# Substitutions in a minibinder against EEF1A lysine methyltransferase 4

The target is EEF1A lysine methyltransferase 4: MDCPGVPGSHGREQLEAELRPRDRILVLGCGNSALSHDLFQLGYTDVTSIDYSPVCIAAMRACYAQCRGLQWAVMDARDLAFADSSFDVVLEKGTLDSMMVGETDPWNVAPETTALLDQVLKEVSRVLRPGGRFISITFAQPHFRKRHYAQPAYGWSLRHSTYGAGFHYFFYVMCKGQALAPADLALGQRLHALPCPAGPPCALQAWDSEDYLSAIEL

The starting minibinder is: MRYFSEEEIKLKYMLQDLAYMEREGEKDEEYEKEFRKFLEKNFKENAEDFLEFLEKNGPEGFQEKYFKPR

This is the structural model for those sequences.
């Protein structure tokens, strides 16, 4: 199988600010393979990348066989085959987004999806050392995503940052061994609240799909 | 699990953000401008893929609002 395409864009400066050269790093979901390779190019020498798909892992191993700082394993993120407190950093980009892709009502996430994320986040917390960090890179806005991360059971604090103006990636950083701020705790409690009404229609409402697509000359 | 393009995931989350702003009574003209530029760039080249993705994975009511069936 040929190598994946050119690595995608991500927040290099933000990532480097959160990592130390000797960190033991776990990457969840190699479907975002540019991230693991970018870490190698930045000089990180202890990177383990997992994915649910054996086909994906076989492809990554073949493509990056010469990158001695990269280890690859088929593994379910809900049941990590690593000891407690064995990683300095756990990192994911878009993997949780893919797990949630079928959710069509962002105010009311399905219970089975919430449980899926909870299983992953519990395992992430378990394998992180005290003082370790979970870094989640996603398009998901704080008002939809933070409630999933801000659970006292995970034993971490939560912060986030962004790049540039307009729409961009968010970097969520959970620091194990620190308490949630009161505002984050309150937001996390809302994950278990009664369903709220679906949001109003988007501000770009009322196009007909035929009208939009035919706006292009023949 | 199907791997989704960065553009498909981005589109879904931009729509969620716009729905959130509407619900909160907020306006962000720079964000709306960026969304329209994203659509112009990506929808012209990937329209069928985007419509298929949104049909299954988009925010509730998206199709009735933007893409009316015949």
């Amino acid at each position: 199988m040929d190598c994946p395409g050119v690595p995608g864009s991500h927040g290099r400066e933000q990532l480097e600010a959160e990592l130390r050269p000797r960190d033991r790093i776990l990457v969840l979901g190699c479907g975002n393979s540019a991230l693991s390779h970018d870490l190698f190019q930045l000089g990180y020498t202890d990177v383990t990348s997992i994915d649910y798909s054996p086909v994906c892992i076989a492809a990554m191993r073949a493509c990056y066989a010469q990158c001695r700082g990269l280890q690859w394993a088929v593994m379910d993120a809900r049941d990590l085959a690593f000891a407690d407190s064995s990683f300095d950093v756990v990192l994911e980009k878009g993997t949780l987004d893919s797990m949630m892709v079928g959710e069509t009502d962002p105010w009311n996430v399905a219970p089975e999806t919430t449980a899926l994320l909870d299983q992953v986040l519990k395992e992430v917390s378990r394998v992180l050392r005290p003082g370790g960090r979970f870094i989640s890179i996603t398009f998901a806005q704080p008002h939809f995503r933070k409630r999933h991360y801000a659970q006292p059971a995970y034993g971490w604090s939560l912060r986030h940052s962004t790049y540039g103006a307009g729409f961009h990636y968010f970097f969520y950083v959970m620091c194990k061994g620190q308490a949630l701020a009161p505002a984050d705790l309150a937001l996390g409690q809302r994950l278990h609240a009664l369903p709220c009404p679906a949001g109003p229609p988007c501000a770009l409402q009322a196009w007909d799909s035929e009208d939009y697509l035919s706006a292009i000359e023949l | 699990m199907r791997y989704f393009s960065e553009e498909e995931i981005k589109l879904k989350y931009m729509l969620q953000d716009l729905a959130y702003m509407e619900r909160e009574g907020e306006k962000d003209e720079e964000y709306e401008k960026e969304f329209r530029k994203f659509l112009e760039k990506n929808f012209k080249e990937n329209a069928e893929d985007f419509l298929e993705f949104l049909e299954k994975n988009g925010p509730e009511g998206f199709q009735e609002k933007y893409f009316k069936p015949r």

All structures and binding effects here come from computation, not measurement.

1. With tyrosine in place of Lys10 and isoleucine in place of Glu22, both in the binder's first helix, predicted affinity falls. Lys10 originally lies against the target's Phe139 and Phe167, and Glu22 against its Pro200. The mutant cannot be placed reliably, so contacts offer no explanation. The starting sequence remains the working design.

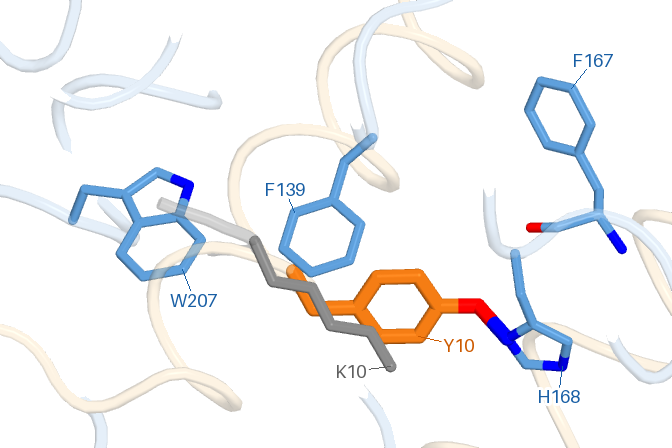
Tyrosine in place of Lys10 near target Phe139 and Phe167, with the old side chain gray, the new one orange and target residues blue. These views use one predicted model apiece and draw its polar contacts as dashes; the text counts only contacts that most of the models share.

2. Leucine in place of Glu22 and isoleucine in place of Arg23 are together predicted to diminish binding. Arg23 normally touches target Trp107 and Pro200 and hydrogen-bonds to the Pro197 backbone. Isoleucine's side chain cannot form that bond, but the mutant's pose is too uncertain to assign a cause.

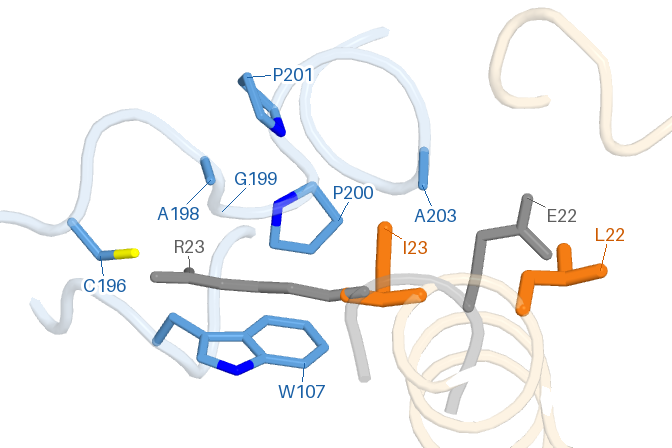
Leu22 and Ile23 near target Trp107 and Pro200.

3. A mutant with leucine in place of Glu6 and valine in place of Tyr13 ranks worse. These first-helix residues ordinarily hydrogen-bond to the target, Glu6 to Tyr169 and Tyr13 to Asp97 and Arg145. Neither replacement has a polar group, though without a dependable pose or separate tests, neither can be blamed alone.

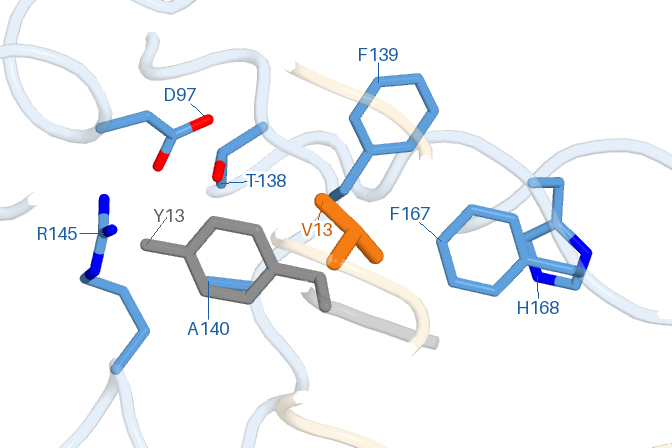
Valine in place of Tyr13, laid onto the earlier design's pose, near target Asp97, Phe139 and Arg145.

4. Tyrosine in place of Phe4, in the opening loop, and tryptophan in place of Lys65, in the fourth helix, leave predicted affinity about level. Tyr4 preserves the contact with target Val101. The pose shifts, and Trp65 finds no lasting partner, giving up lysine's hydrogen bonds to target Cys202 and Gln205. Those bonds may be dispensable. Neither substitution is kept.

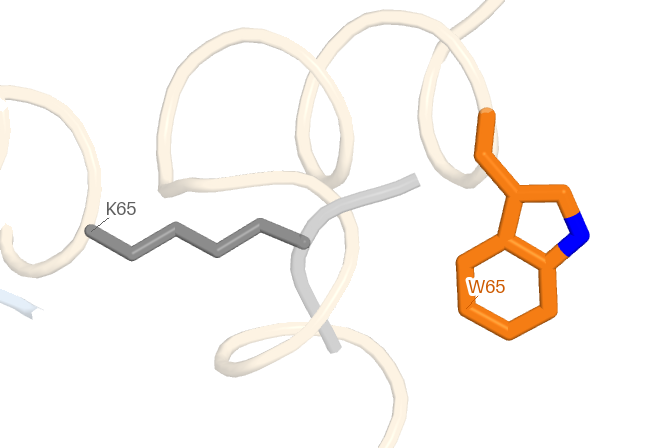
Tryptophan in place of Lys65, with the old binder laid onto the new pose and no target residue close enough to draw.

5. Next come serine in place of Met14 and tyrosine in place of Leu39, and the ranking hardly moves. Despite its size, serine still reaches target Phe167. Tyr39, in the second helix, loses leucine's contact with target Trp207 as the binder shifts. Gains and losses elsewhere may balance, and the working design stands.

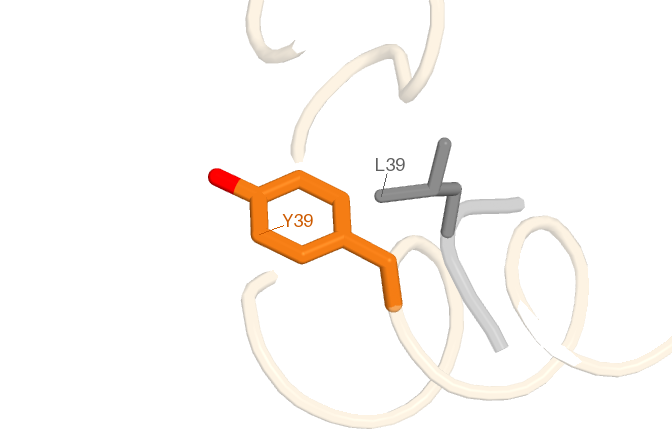
Tyrosine in place of Leu39, with the old binder laid onto the new pose and no target residue within drawing range.

6. With arginine in place of Tyr13, tyrosine in place of Arg23 and leucine in place of Lys65, predicted affinity falls sharply. All three original residues hydrogen-bond to the target. Arg13 could bring a positive charge close to target Arg145, but no trustworthy pose emerges to support that explanation.

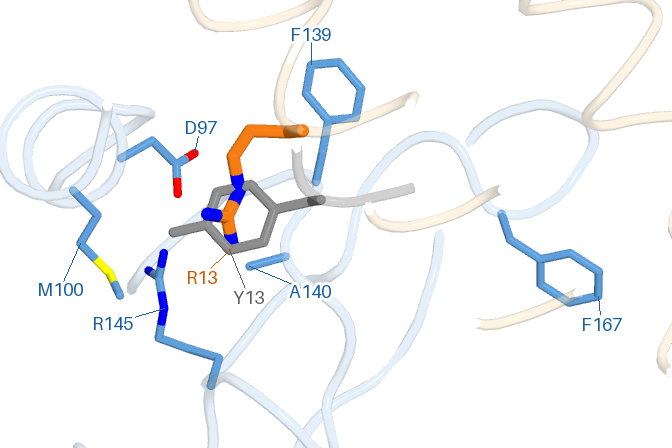
Arginine in place of Tyr13 near target Asp97, Phe139 and Arg145.

7. Methionine in place of Gln16, midway along the first helix, is predicted to boost binding. Both side chains rest against target Pro106 and Phe144, and a flexible, nonpolar methionine probably suits those rings better than an amide does. The pose shifts and sheds a few other contacts, yet this mutant becomes the working design.

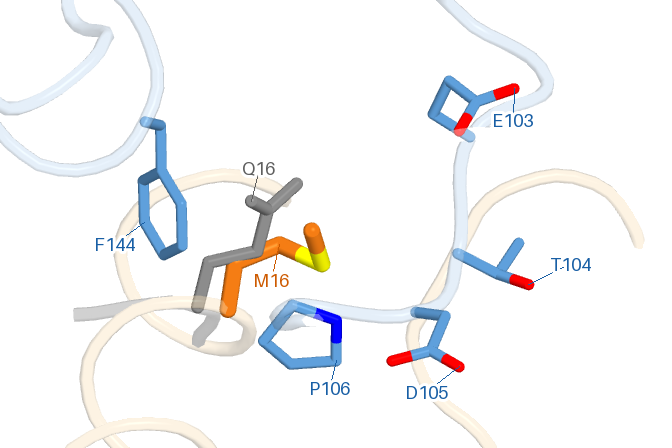
Methionine in place of Gln16 near target Pro106 and Phe144.

8. Lysine in place of Ile9, early in the first helix, ranks about the same. It retains the contact with target Asp97 and, in a shifted pose, adds hydrogen bonds to Asn32 and the Gly94 backbone. The cost of pulling a charge out of water may cancel their benefit. Ile9 stays.

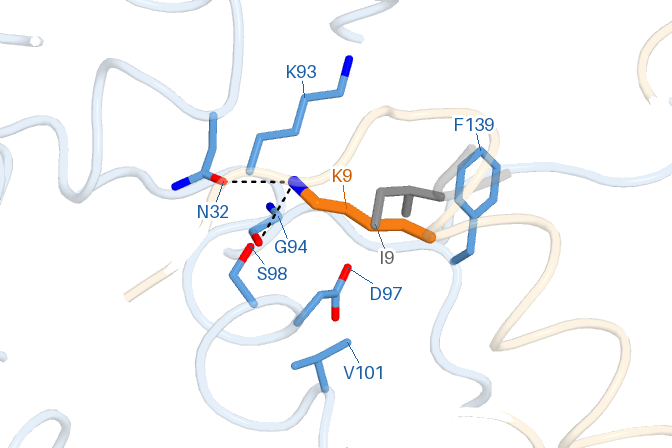
Lysine in place of Ile9 near target Asn32, Gly94 and Asp97.

9. Predicted binding is essentially unchanged by arginine in place of Lys10 and lysine in place of Arg23. Arg10 still meets target Phe139 and Phe167, adding a hydrogen bond to the latter's backbone, while Lys23 still meets Trp107. Both sites seem to accept either long, positive side chain. The pair is not adopted.

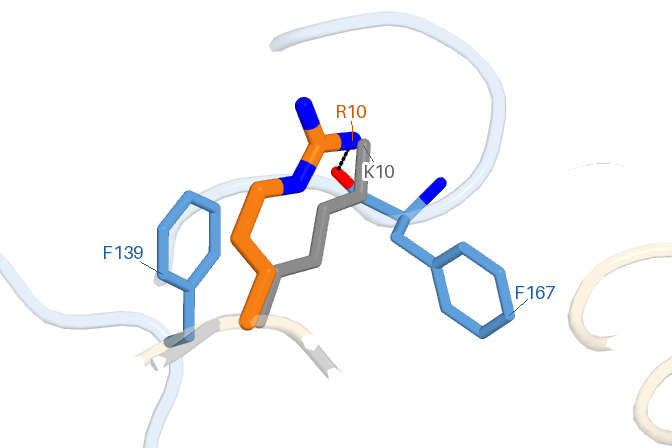
Arginine in place of Lys10 beside target Phe139 and Phe167.

10. Leucine in place of Tyr3 makes little difference to predicted affinity. This opening-loop position holds on to target Asn32 but loses Gly31, suggesting that the aromatic ring is not essential. The working design keeps its tyrosine.

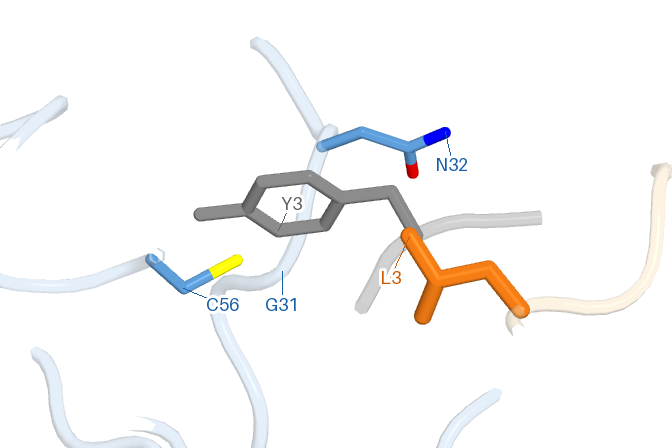
Leucine in place of Tyr3 near target Gly31, Asn32 and Cys56.

11. With alanine in place of Tyr13 and glutamine in place of Asp17, predicted affinity rises. Alanine surrenders the hydrogen bonds to target Asp97 and Arg145, touching only Phe139. One helical turn along, Gln17 stays against target Gln141 but moves its hydrogen bond to His143. A smaller residue and a longer, neutral one may let the helix settle more comfortably, though their contributions cannot be separated. Both join the working design.

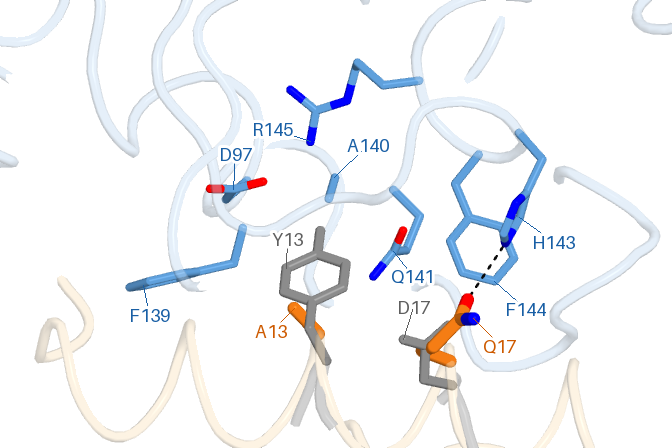
Ala13 and Gln17 near target Phe139, Gln141 and His143.

12. A mutant carrying arginine in place of Lys12, tyrosine in place of Phe43 and histidine in place of Phe62 ranks worse. Arg12 keeps lysine's hydrogen bonds to the target backbone at Val101 and Glu103 and adds one at Met100. Neither phenylalanine had a steady target partner; now Tyr43, in a loop, reaches target Leu218, and His62, in the fourth helix, grazes Trp207. The binder's Met16 loses target Thr104, but contacts do not clearly explain the decline.

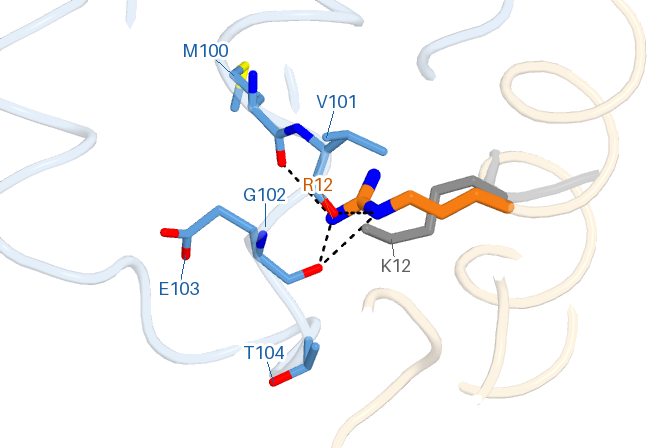
Arginine in place of Lys12 near target Met100, Val101 and Glu103.

13. Tyrosine in place of Arg2, methionine in place of Lys12 and serine in place of Arg23 are predicted to diminish binding greatly. Arg2 only brushes target Ser98, whereas Lys12 bonds to the target backbone and Arg23 leans on Trp107. Losing these interactions, along with three positive charges, could matter, but the mutant's placement is unreliable.

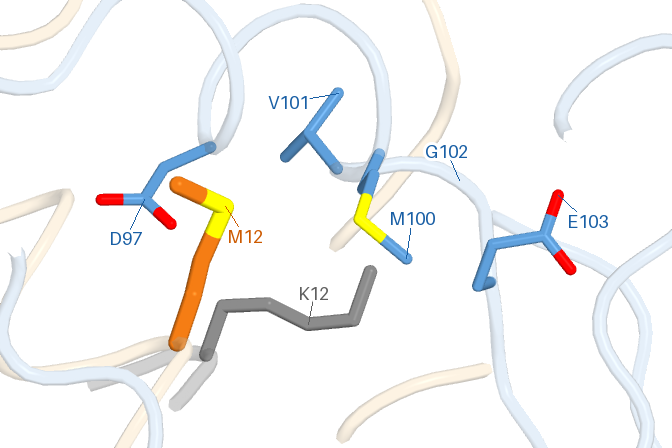
Methionine in place of Lys12 near target Val101 and Glu103.

14. Leucine in place of both Glu22 and Glu24, with tyrosine in place of Lys65, ranks better. The glutamates contribute little contact in the working design. In a shifted pose, Leu22 reaches target Ala206 and Tyr212, and Leu24 sits against Trp107, plausibly a better partner for a nonpolar side chain. Position 65 has no steady contact before or after. All three carry forward, so Leu22, also present in mutant 2, is acceptable in this setting.

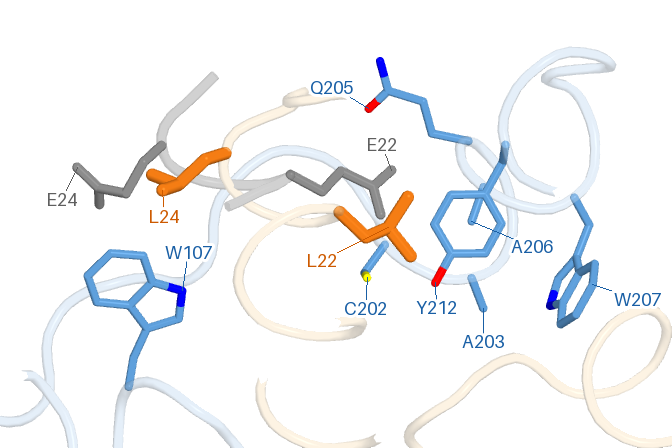
Leu22 and Leu24 near target Trp107, Ala206 and Tyr212.

15. Tyrosine in place of Phe4 and leucine in place of Ile9 are predicted to boost binding. Tyr4 adds target Ser98 to its Val101 contact, and Leu9 adds Gly94 to Asp97, suggesting a snugger fit. Tyr4 brought no gain in mutant 4, but its companions differed, so leucine cannot take sole credit. Both enter the working design.

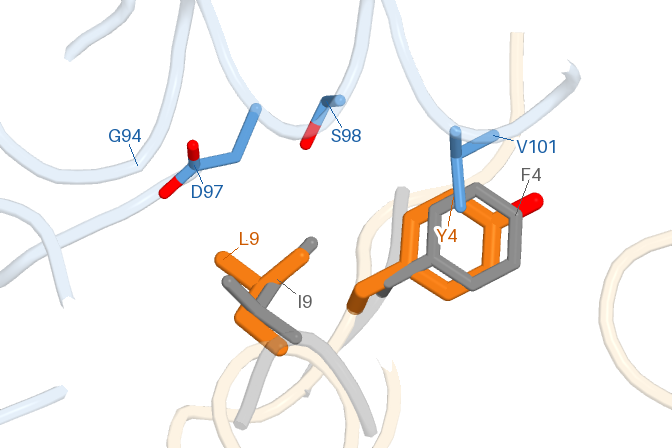
Tyr4 and Leu9 near target Gly94, Asp97, Ser98 and Val101.

16. With glutamine in place of Glu60, in the fourth helix, predicted affinity holds steady. The substitution preserves contact with target Thr104 and removes a negative charge near Asp105. However, the pose shifts and the binder's Lys12 loses its bond to target Val101, perhaps offsetting any relief. Glu60 stays.

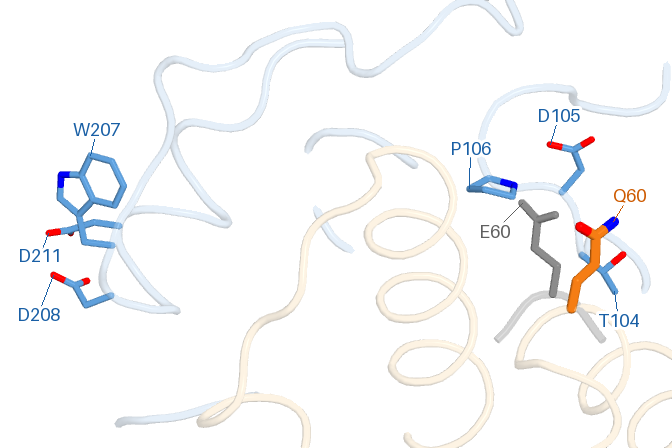
Glutamine in place of Glu60 near target Thr104 and Asp105.

The best design is mutant 15, which ranks far better than the start and has a confidently predicted interface: MRYYSEEELKLKAMLMQLAYMLRLGEKDEEYEKEFRKFLEKNFKENAEDFLEFLEKNGPEGFQEYYFKPR

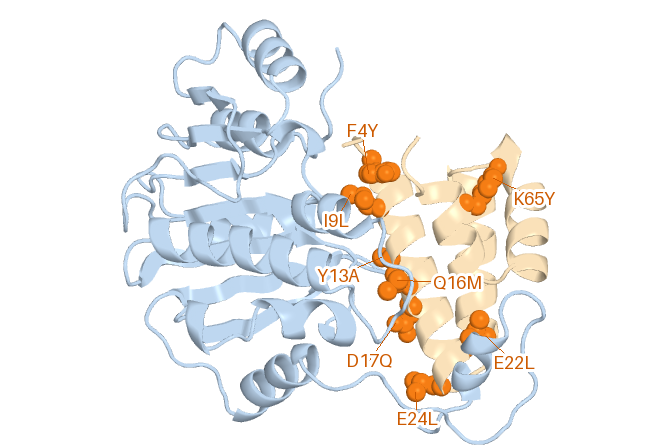
The final complex, with the target pale blue, the binder pale orange and side chains that differ from the start shown as orange spheres.

The predictions favor an interface carried by the binder's first helix, with nonpolar side chains facing the target's rings. Met16, the only substitution to improve the ranking alone, meets target Pro106 and Phe144, while Tyr20 and Leu24 cover Trp107. Small Ala13 against target Phe139 and Phe167 is favored in combination with neutral Gln17 bonding to His143. Nearer the binder's start, Tyr4 and Leu9 together fit along the target from Gly94 to Val101.

Charged residues complete the modelled interface. The binder's Glu6 forms a salt bridge with target Lys93, Lys10 and Lys12 hydrogen-bond to the target backbone, and Arg23 pairs with Asp105. Long, positive side chains look safest at positions 10 and 23. The predictions discourage removing the charges at 6, 10, 12 and 23, or putting valine or arginine at 13, although each of those changes was tested only alongside others. They also give little reason to chase contacts for their own sake: extra hydrogen bonds at positions 9 and 10 bring no predicted gain.